# Learning from a Binder for a SUKH-3 Domain Protein

Our target was the SUKH-3 domain containing protein, shown here as a sequence that may be just one of its domains: MTSYLPAGWTIEQIRTLSQDRSATPLSLDRLVVVEQPGQNEYMTLRPEAVLGFHDLCLVLDDGEWYMGQLGTDGSVVCWASYGPDLAEAIRNL

The binder was a minibinder of 65 residues, and it started out as: SEEEIEELMEEMREARQEFLAEYRERKKQLAAGEISEEEFEEFLEKWRSVMDDYYAELRELKENQ

Structure prediction before any mutation:
């Protein structure tokens, strides 16, 4: 099981900025999808990082940060994106 | 139908916006000691259940297409 932090970030920086002491990197070995509301379909992502904030997740895929929810089966379903800047994504938590 | 799926996904987006607003408030209250960790977890569990129900409904709509 492999978990990664995004380049240039420590877990303490992430915890401080998010105001969530439980924030943690999560395994990349999981199904991650994003909703495409205009097409009523999910698209599978190949994440470079997955960060957990209780039930919320931020997922890095192809230079883009997505927000999603960790499901009870361990999968992540994303519904929003915030561009390449993790700090901006965290501000939307 | 596709219309039913679109309506359900719109409901899910609206629910998430409400959840995110409440999550931010509850996180502040937890840090300030105004609610307990148990109360915060109960809030998260309710949201988990709501979203699980939405995903189950969405799956059934897609299987019945």
């Amino acid at each position: 099981m492999t978990s990664y932090l995004p380049a240039g970030w420590t877990i303490e920086q992430i915890r401080t900025l998010s105001q969530d002491r439980s924030a943690t990197p999560l395994s990349l070995d999981r199904l991650v999808v994003v909703e495409q509301p205009g097409q009523n379909e999910y698209m599978t992502l190949r994440p470079e990082a997955v960060l957990g904030f209780h039930d919320l997740c931020l997922v890095l895929d192809d230079g883009e940060w997505y927000m999603g929810q960790l499901g009870t089966d361990g999968s992540v379903v994303c519904w929003a994106s915030y561009g390449p800047d993790l700090a901006e994504a965290i501000r939307n938590l | 139908s596709e219309e039913e799926i679109e309506e359900l996904m719109e409901e899910m987006r609206e629910a998430r916006q409400e959840f995110l607003a409440e999550y931010r408030e509850r996180k502040k209250q937890l840090a300030a000691g105004e609610i307990s960790e148990e109360e915060f977890e109960e809030f998260l569990e309710k949201w988990r259940s709501v979203m699980d129900d939405y995903y189950a409904e969405l799956r059934e709509l897609k299987e019945n297409q």

Nothing here was tested at the bench: the structures are computed, and every effect on binding is a model's prediction.

## 1. R16F

The first mutation was R16F, on helix 1 of the binder. R16 formed a salt bridge with the target's E35 and lay against its W79. When R16F was put into the binder, predicted affinity for the target fell, so the starting design remained the running best. The model could not place F16 reliably, so there were no new contacts to read. The likely reason is charge: phenylalanine has none to offer E35.

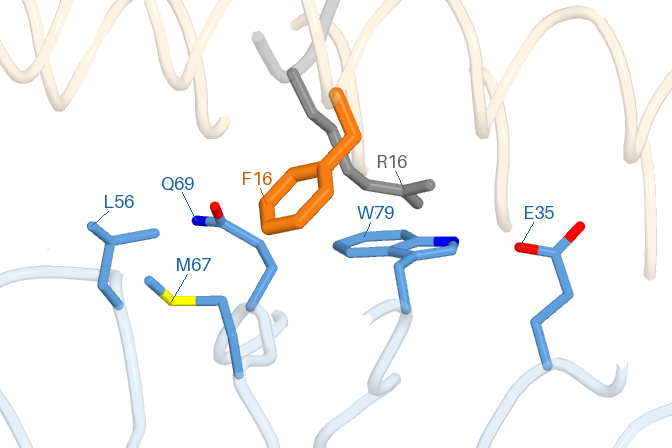
Close-up of R16F with target residues E35, L56, M67, Q69 and W79; the old side chain is gray, the new one orange and the target's residues blue. Only one of the repeated predictions is pictured each time, with dashes for its possible hydrogen bonds; only those that persist from model to model count as bonds in the text.

## 2. L44A

Next came L44A, on helix 2, where the binder's L44 rested against the target's H54. Variant L44A, scored against the target: no predicted change in affinity. The running best stayed as it was. A44 now met D55 instead, and R48 picked up G71. Elsewhere, F19 lost L56, L20 lost M67, and K27 lost its H-bond to the backbone of S18. The contacts don't explain why those losses cost nothing, but leucine's extra bulk was apparently not essential here.

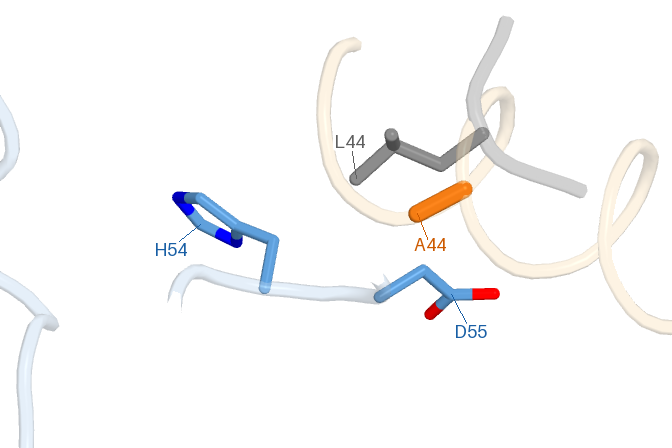
Close-up of L44A with target residues H54 and D55.

## 3. I5Q

A change was made near the start of helix 1: I5Q. In the running best, the binder's I5 sat against the target's N40. The predicted outcome for binding was a decline, and the mutation was dropped. Q5 had no dependable position in the model, so its contacts can't be described. Glutamine is similar in size to isoleucine but polar, so the loss probably reflects the missing greasy surface.

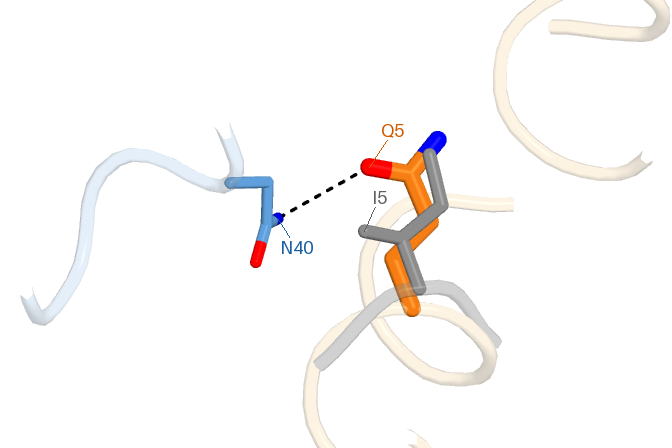
Close-up of I5Q with target residue N40.

## 4. Y55F

Y55, on helix 2 of the binder, lay against the target's V77. The mutation Y55F keeps the aromatic ring and removes only the hydroxyl group. When Y55F was introduced into the running best, binding to the target was predicted to be weakened, and the running best went on unchanged. F55 was not placed with confidence. No H-bond from that hydroxyl had been seen, so the contacts don't explain the result. By inference, though, the hydroxyl was worth something.

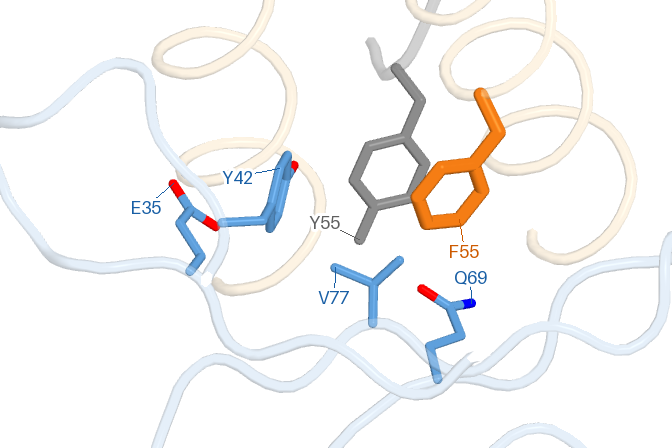
Close-up of Y55F with target residues E35, Y42, Q69 and V77.

## 5. R24A

On helix 1, the binder's R24 made H-bonds to the backbone of the target's N92 and L93, and its side chain also lay along L93. The mutation was R24A. Applied to this binder, R24A was predicted to be detrimental to binding the target, and it was not kept. The model gave no trustworthy view of A24. Alanine is short and has no polar group, so it presumably could not replace those H-bonds.

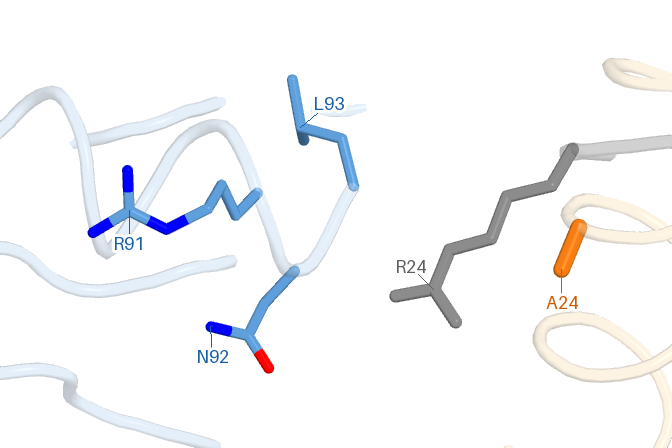
Close-up of R24A with target residues R91, N92 and L93.

## 6. R16Y

Position 16 came up a second time, now as R16Y. The running best still had the original arginine, with its salt bridge to the target's E35 and its contact with W79. By the model's reckoning, the R16Y variant was a weaker binder than the running best, which therefore stood. Y16 could not be positioned with any certainty. Tyrosine has a polar hydroxyl but no positive charge, and that was probably too little to offer E35.

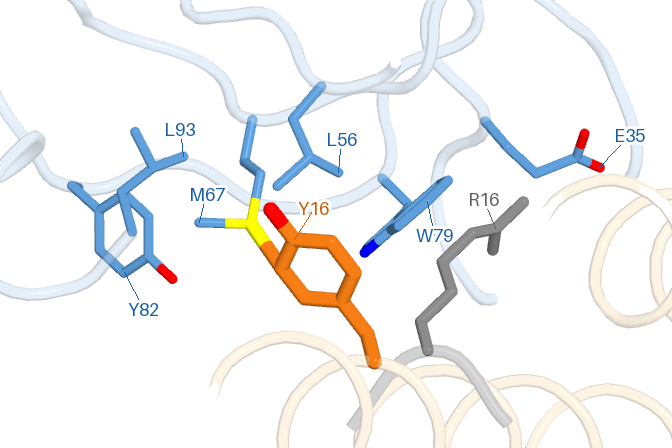
Close-up of R16Y with target residues E35, L56, M67, W79, Y82 and L93.

## 7. R24M

The mutation R24M replaced the same helix 1 arginine that held the backbone of the target's N92 and L93. Methionine is long and flexible, but uncharged. When R24M was put into the binder, predicted affinity for the target fell, and R24 stayed in the running best. The pose of M24 was too uncertain to interpret. Taken with R24A, this suggests that length alone doesn't make up for arginine's lost H-bonding.

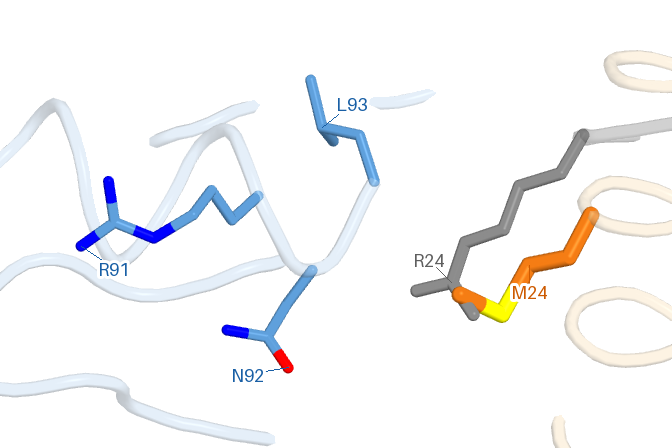
Close-up of R24M with target residues R91, N92 and L93.

## 8. K62Q

K62 sat near the end of the binder's helix 2, where its side chain made an H-bond to the backbone of the target's N40. The mutation was K62Q. Variant K62Q, scored against the target: no change in predicted affinity. It was not carried forward. Q62 kept only a glancing contact with N40, and the H-bond was gone. That bond was probably worth little, perhaps because a long, flexible lysine is costly to hold still.

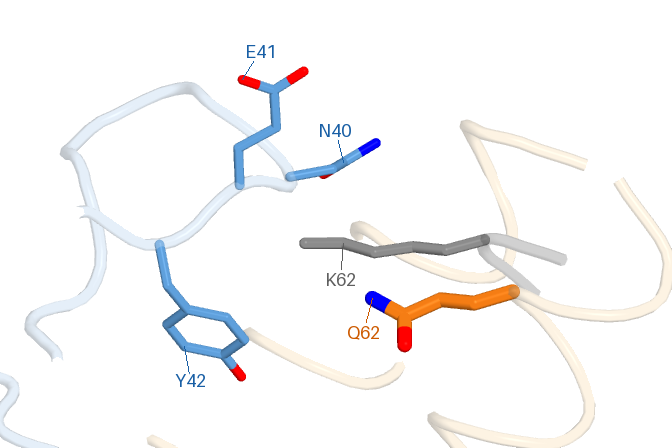
Close-up of K62Q with target residues N40, E41 and Y42.

## 9. E6A

A change was made to helix 1 of the binder: E6A. The original E6 had only a marginal contact with the target's N40. The predicted outcome for binding was an improvement, so E6A was carried forward and became part of the running best. A6 touched N40 just as lightly, while L20 lost its contact with M67. The contacts don't explain the gain. One possibility is that removing a negative charge from a very acidic stretch of the binder helped.

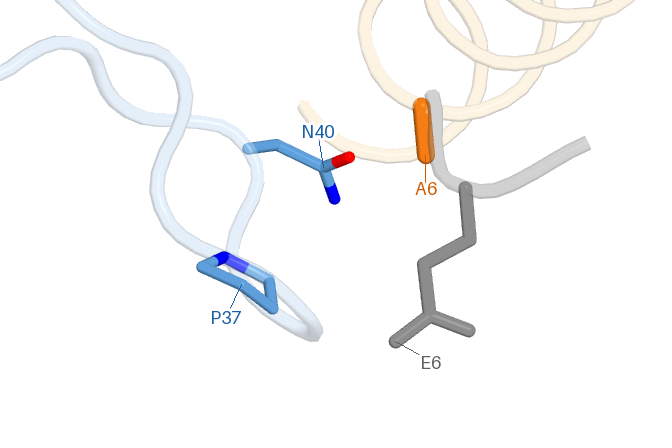
Close-up of E6A with target residues P37 and N40.

## 10. L20T

With A6 in place, the binder's L20, on helix 1, was nestled against the target's L56 and W79. The mutation was L20T. When L20T was introduced into the running best, binding to the target was predicted to be greatly weakened, and the running best kept its leucine. T20 had no pose worth reading. Threonine is smaller and more polar, so it was likely a poor partner for two greasy target residues.

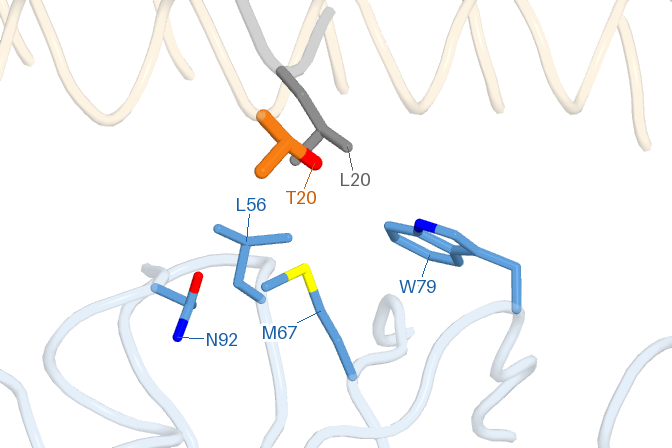
Close-up of L20T with target residues L56, M67, W79 and N92.

## 11. R13K

R13, on helix 1 of the binder, made a salt bridge with the target's E35 and lay close against it. The mutation R13K keeps the positive charge but changes the group that carries it. Applied to this binder, R13K was predicted to be severely detrimental to binding the target, and it was rejected. The model was unsure where K13 went. Since the charge was conserved, the likely loss is arginine's broader head group, which can form more H-bonds at once.

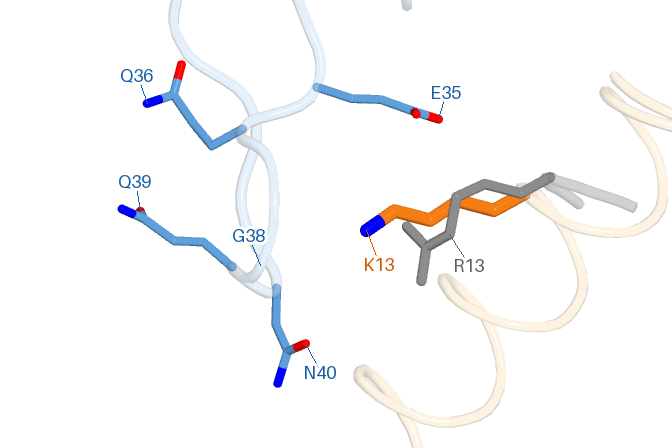
Close-up of R13K with target residues E35, Q36, G38, Q39 and N40.

## 12. F19V

The binder's F19, on helix 1, rested on the target's L56. The mutation was F19V, which trades an aromatic ring for a small branched side chain. By the model's reckoning, the F19V variant was a weaker binder than the running best, which was left alone. V19 only grazed Q69. Nearby, L20 gained M67, while Y23 gained an H-bond to D20 and a contact with L93. Those gains evidently didn't compensate, and the shortfall is probably one of size.

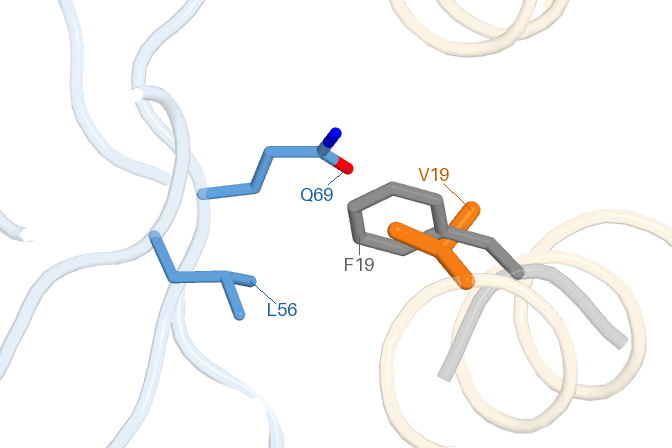
Close-up of F19V with target residues L56 and Q69.

## 13. R16D

At position 16, R16D swapped a positive side chain for a negative one. The arginine it replaced was still paired with the target's E35 and resting on W79. When R16D was put into the binder, predicted affinity for the target fell sharply, and R16 stayed in the running best. D16 could not be placed reliably. The natural inference is repulsion: an aspartate here would bring a negative charge towards the negative E35.

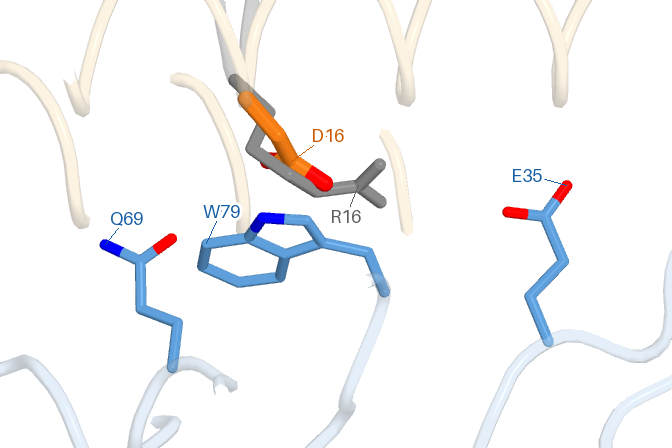
Close-up of R16D with target residues E35, Q69 and W79.

## 14. A31V

A31 lay towards the end of the binder's helix 1 and had no lasting contact with the target. The mutation was A31V. Variant A31V, scored against the target: a large gain in predicted affinity. It joined E6A in the running best. V31 now met the target's Q19, and K27 did too. F19 reached Q69, and Y23 made an H-bond to the backbone of F53, though M9 lost E35. Valine's extra bulk probably filled space that alanine had left empty.

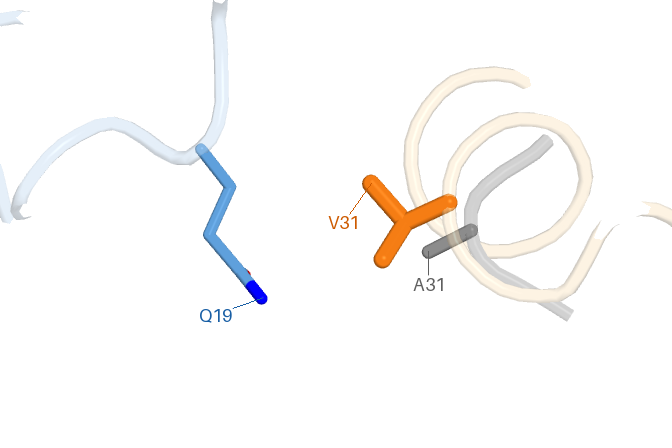
Close-up of A31V with target residue Q19.

## 15. R16F, in the new background

A change was made to the binder: R16F, this time alongside A6 and V31. R16 still had its salt bridge to the target's E35 and its contact with W79. The predicted outcome for binding was a decline, and the running best held. This time F16 was visible, touching L56, M67, G68, Q69 and W79. R13 gained W79 but lost its H-bonds to N40 and to the backbone of Q39; L20 exchanged W79 for M67. Plentiful greasy contact apparently didn't repay the lost charge pairing.

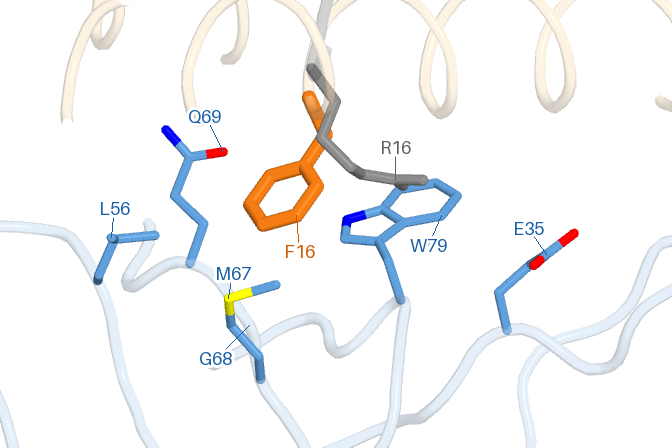
Close-up of R16F with target residues E35, L56, M67, G68, Q69 and W79.

## 16. R48K

On helix 2, the binder's R48 made a salt bridge with the target's D55 and lay against D55 and T72. The mutation was R48K. When R48K was introduced into the running best, binding to the target was predicted to be much weaker, so R48 was retained. K48 kept the salt bridge and touched G71 and T72. Contacts this similar don't explain so large a drop. Lysine's narrower head group, with fewer ways to H-bond, may be part of it.

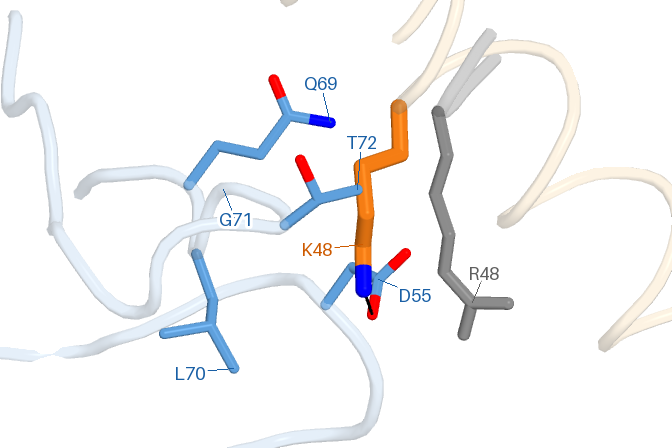
Close-up of R48K with target residues D55, Q69, L70, G71 and T72.

## 17. F19H

In the running best, the binder's F19 touched both L56 and Q69 of the target. The mutation was F19H. Applied to this binder, F19H was predicted to be detrimental to binding the target, and it was set aside. H19 had no lasting contact with the target, although the binder's W47 moved onto L56 and Q69. Histidine is aromatic, but it is smaller and more polar than phenylalanine, which probably suits this greasy spot less well.

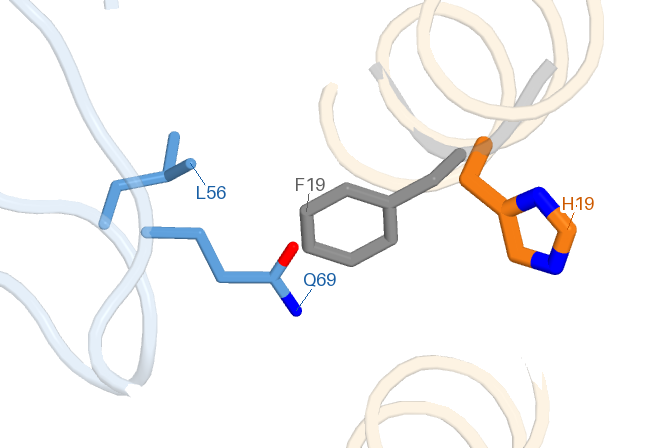
Close-up of F19H with target residues L56 and Q69.

## 18. M51W

M51, on helix 2 of the binder, made only passing contact with the target's Q69. The mutation was M51W. By the model's reckoning, the M51W variant was a stronger binder than the running best, and it took over that role. W51 settled firmly against Q69, while F19 lost L56 and R48 lost some of its contact with D55. Tryptophan's broad surface probably covers Q69 better than methionine did.

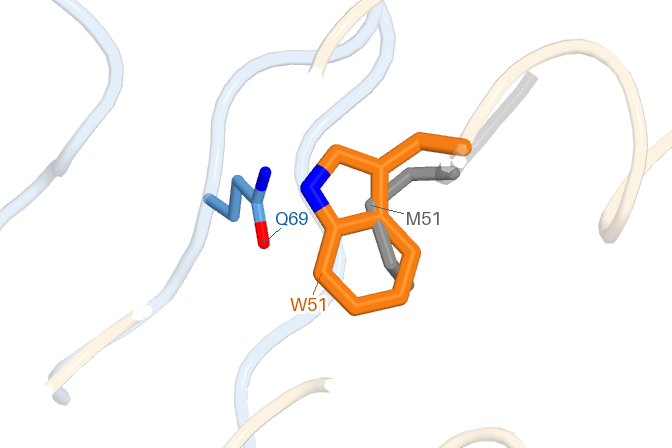
Close-up of M51W with target residue Q69.

## What this target wants from a binder

The overall best design was the last running best, carrying E6A + A31V + M51W, and its predicted affinity was far above the starting design's: SEEEIAELMEEMREARQEFLAEYRERKKQLVAGEISEEEFEEFLEKWRSVWDDYYAELRELKENQ

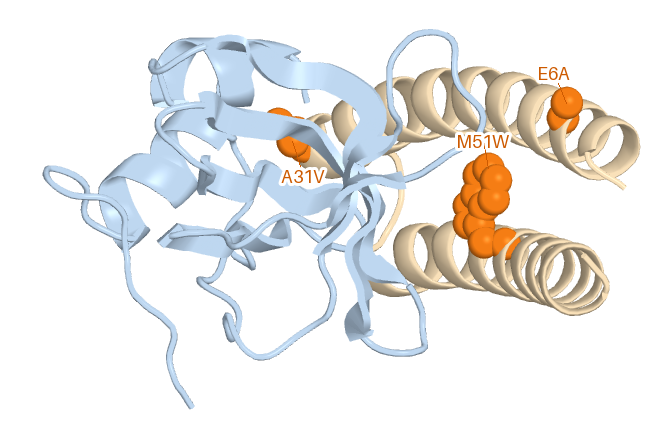
The whole final complex, with the target in pale blue, the binder in pale orange, and the side chains that differ from the start as orange spheres.

On helix 1, the predictions favor arginine at 13, 16 and 24. R13 and R16 answer the target's E35, and R24 holds the backbone near the end of the target chain. At 16, neither an aromatic ring nor a negative charge would do; at 24, neither a short side chain nor a long greasy one. On helix 2, R48 belongs beside D55. Lysine was a costly stand-in at 13 and 48, so positive charge alone seems insufficient.

Between those charges, the predictions favor greasy bulk: leucine at 20, against L56 and W79, and phenylalanine at 19. Isoleucine was preferred to glutamine at 5, and tyrosine to phenylalanine at 55, for reasons the contacts leave open. Valine at 31 and tryptophan at 51 each improved the prediction when added alone, and both brought more bulk to a glutamine on the target.

Positions 44 and 62 look more forgiving, since one substitution at each changed nothing in the prediction. Alanine at 6 was favored, but its contacts don't say why. What to avoid, then, is giving up an arginine that faces an acid or the target's backbone, or putting small or polar side chains where the target is greasy.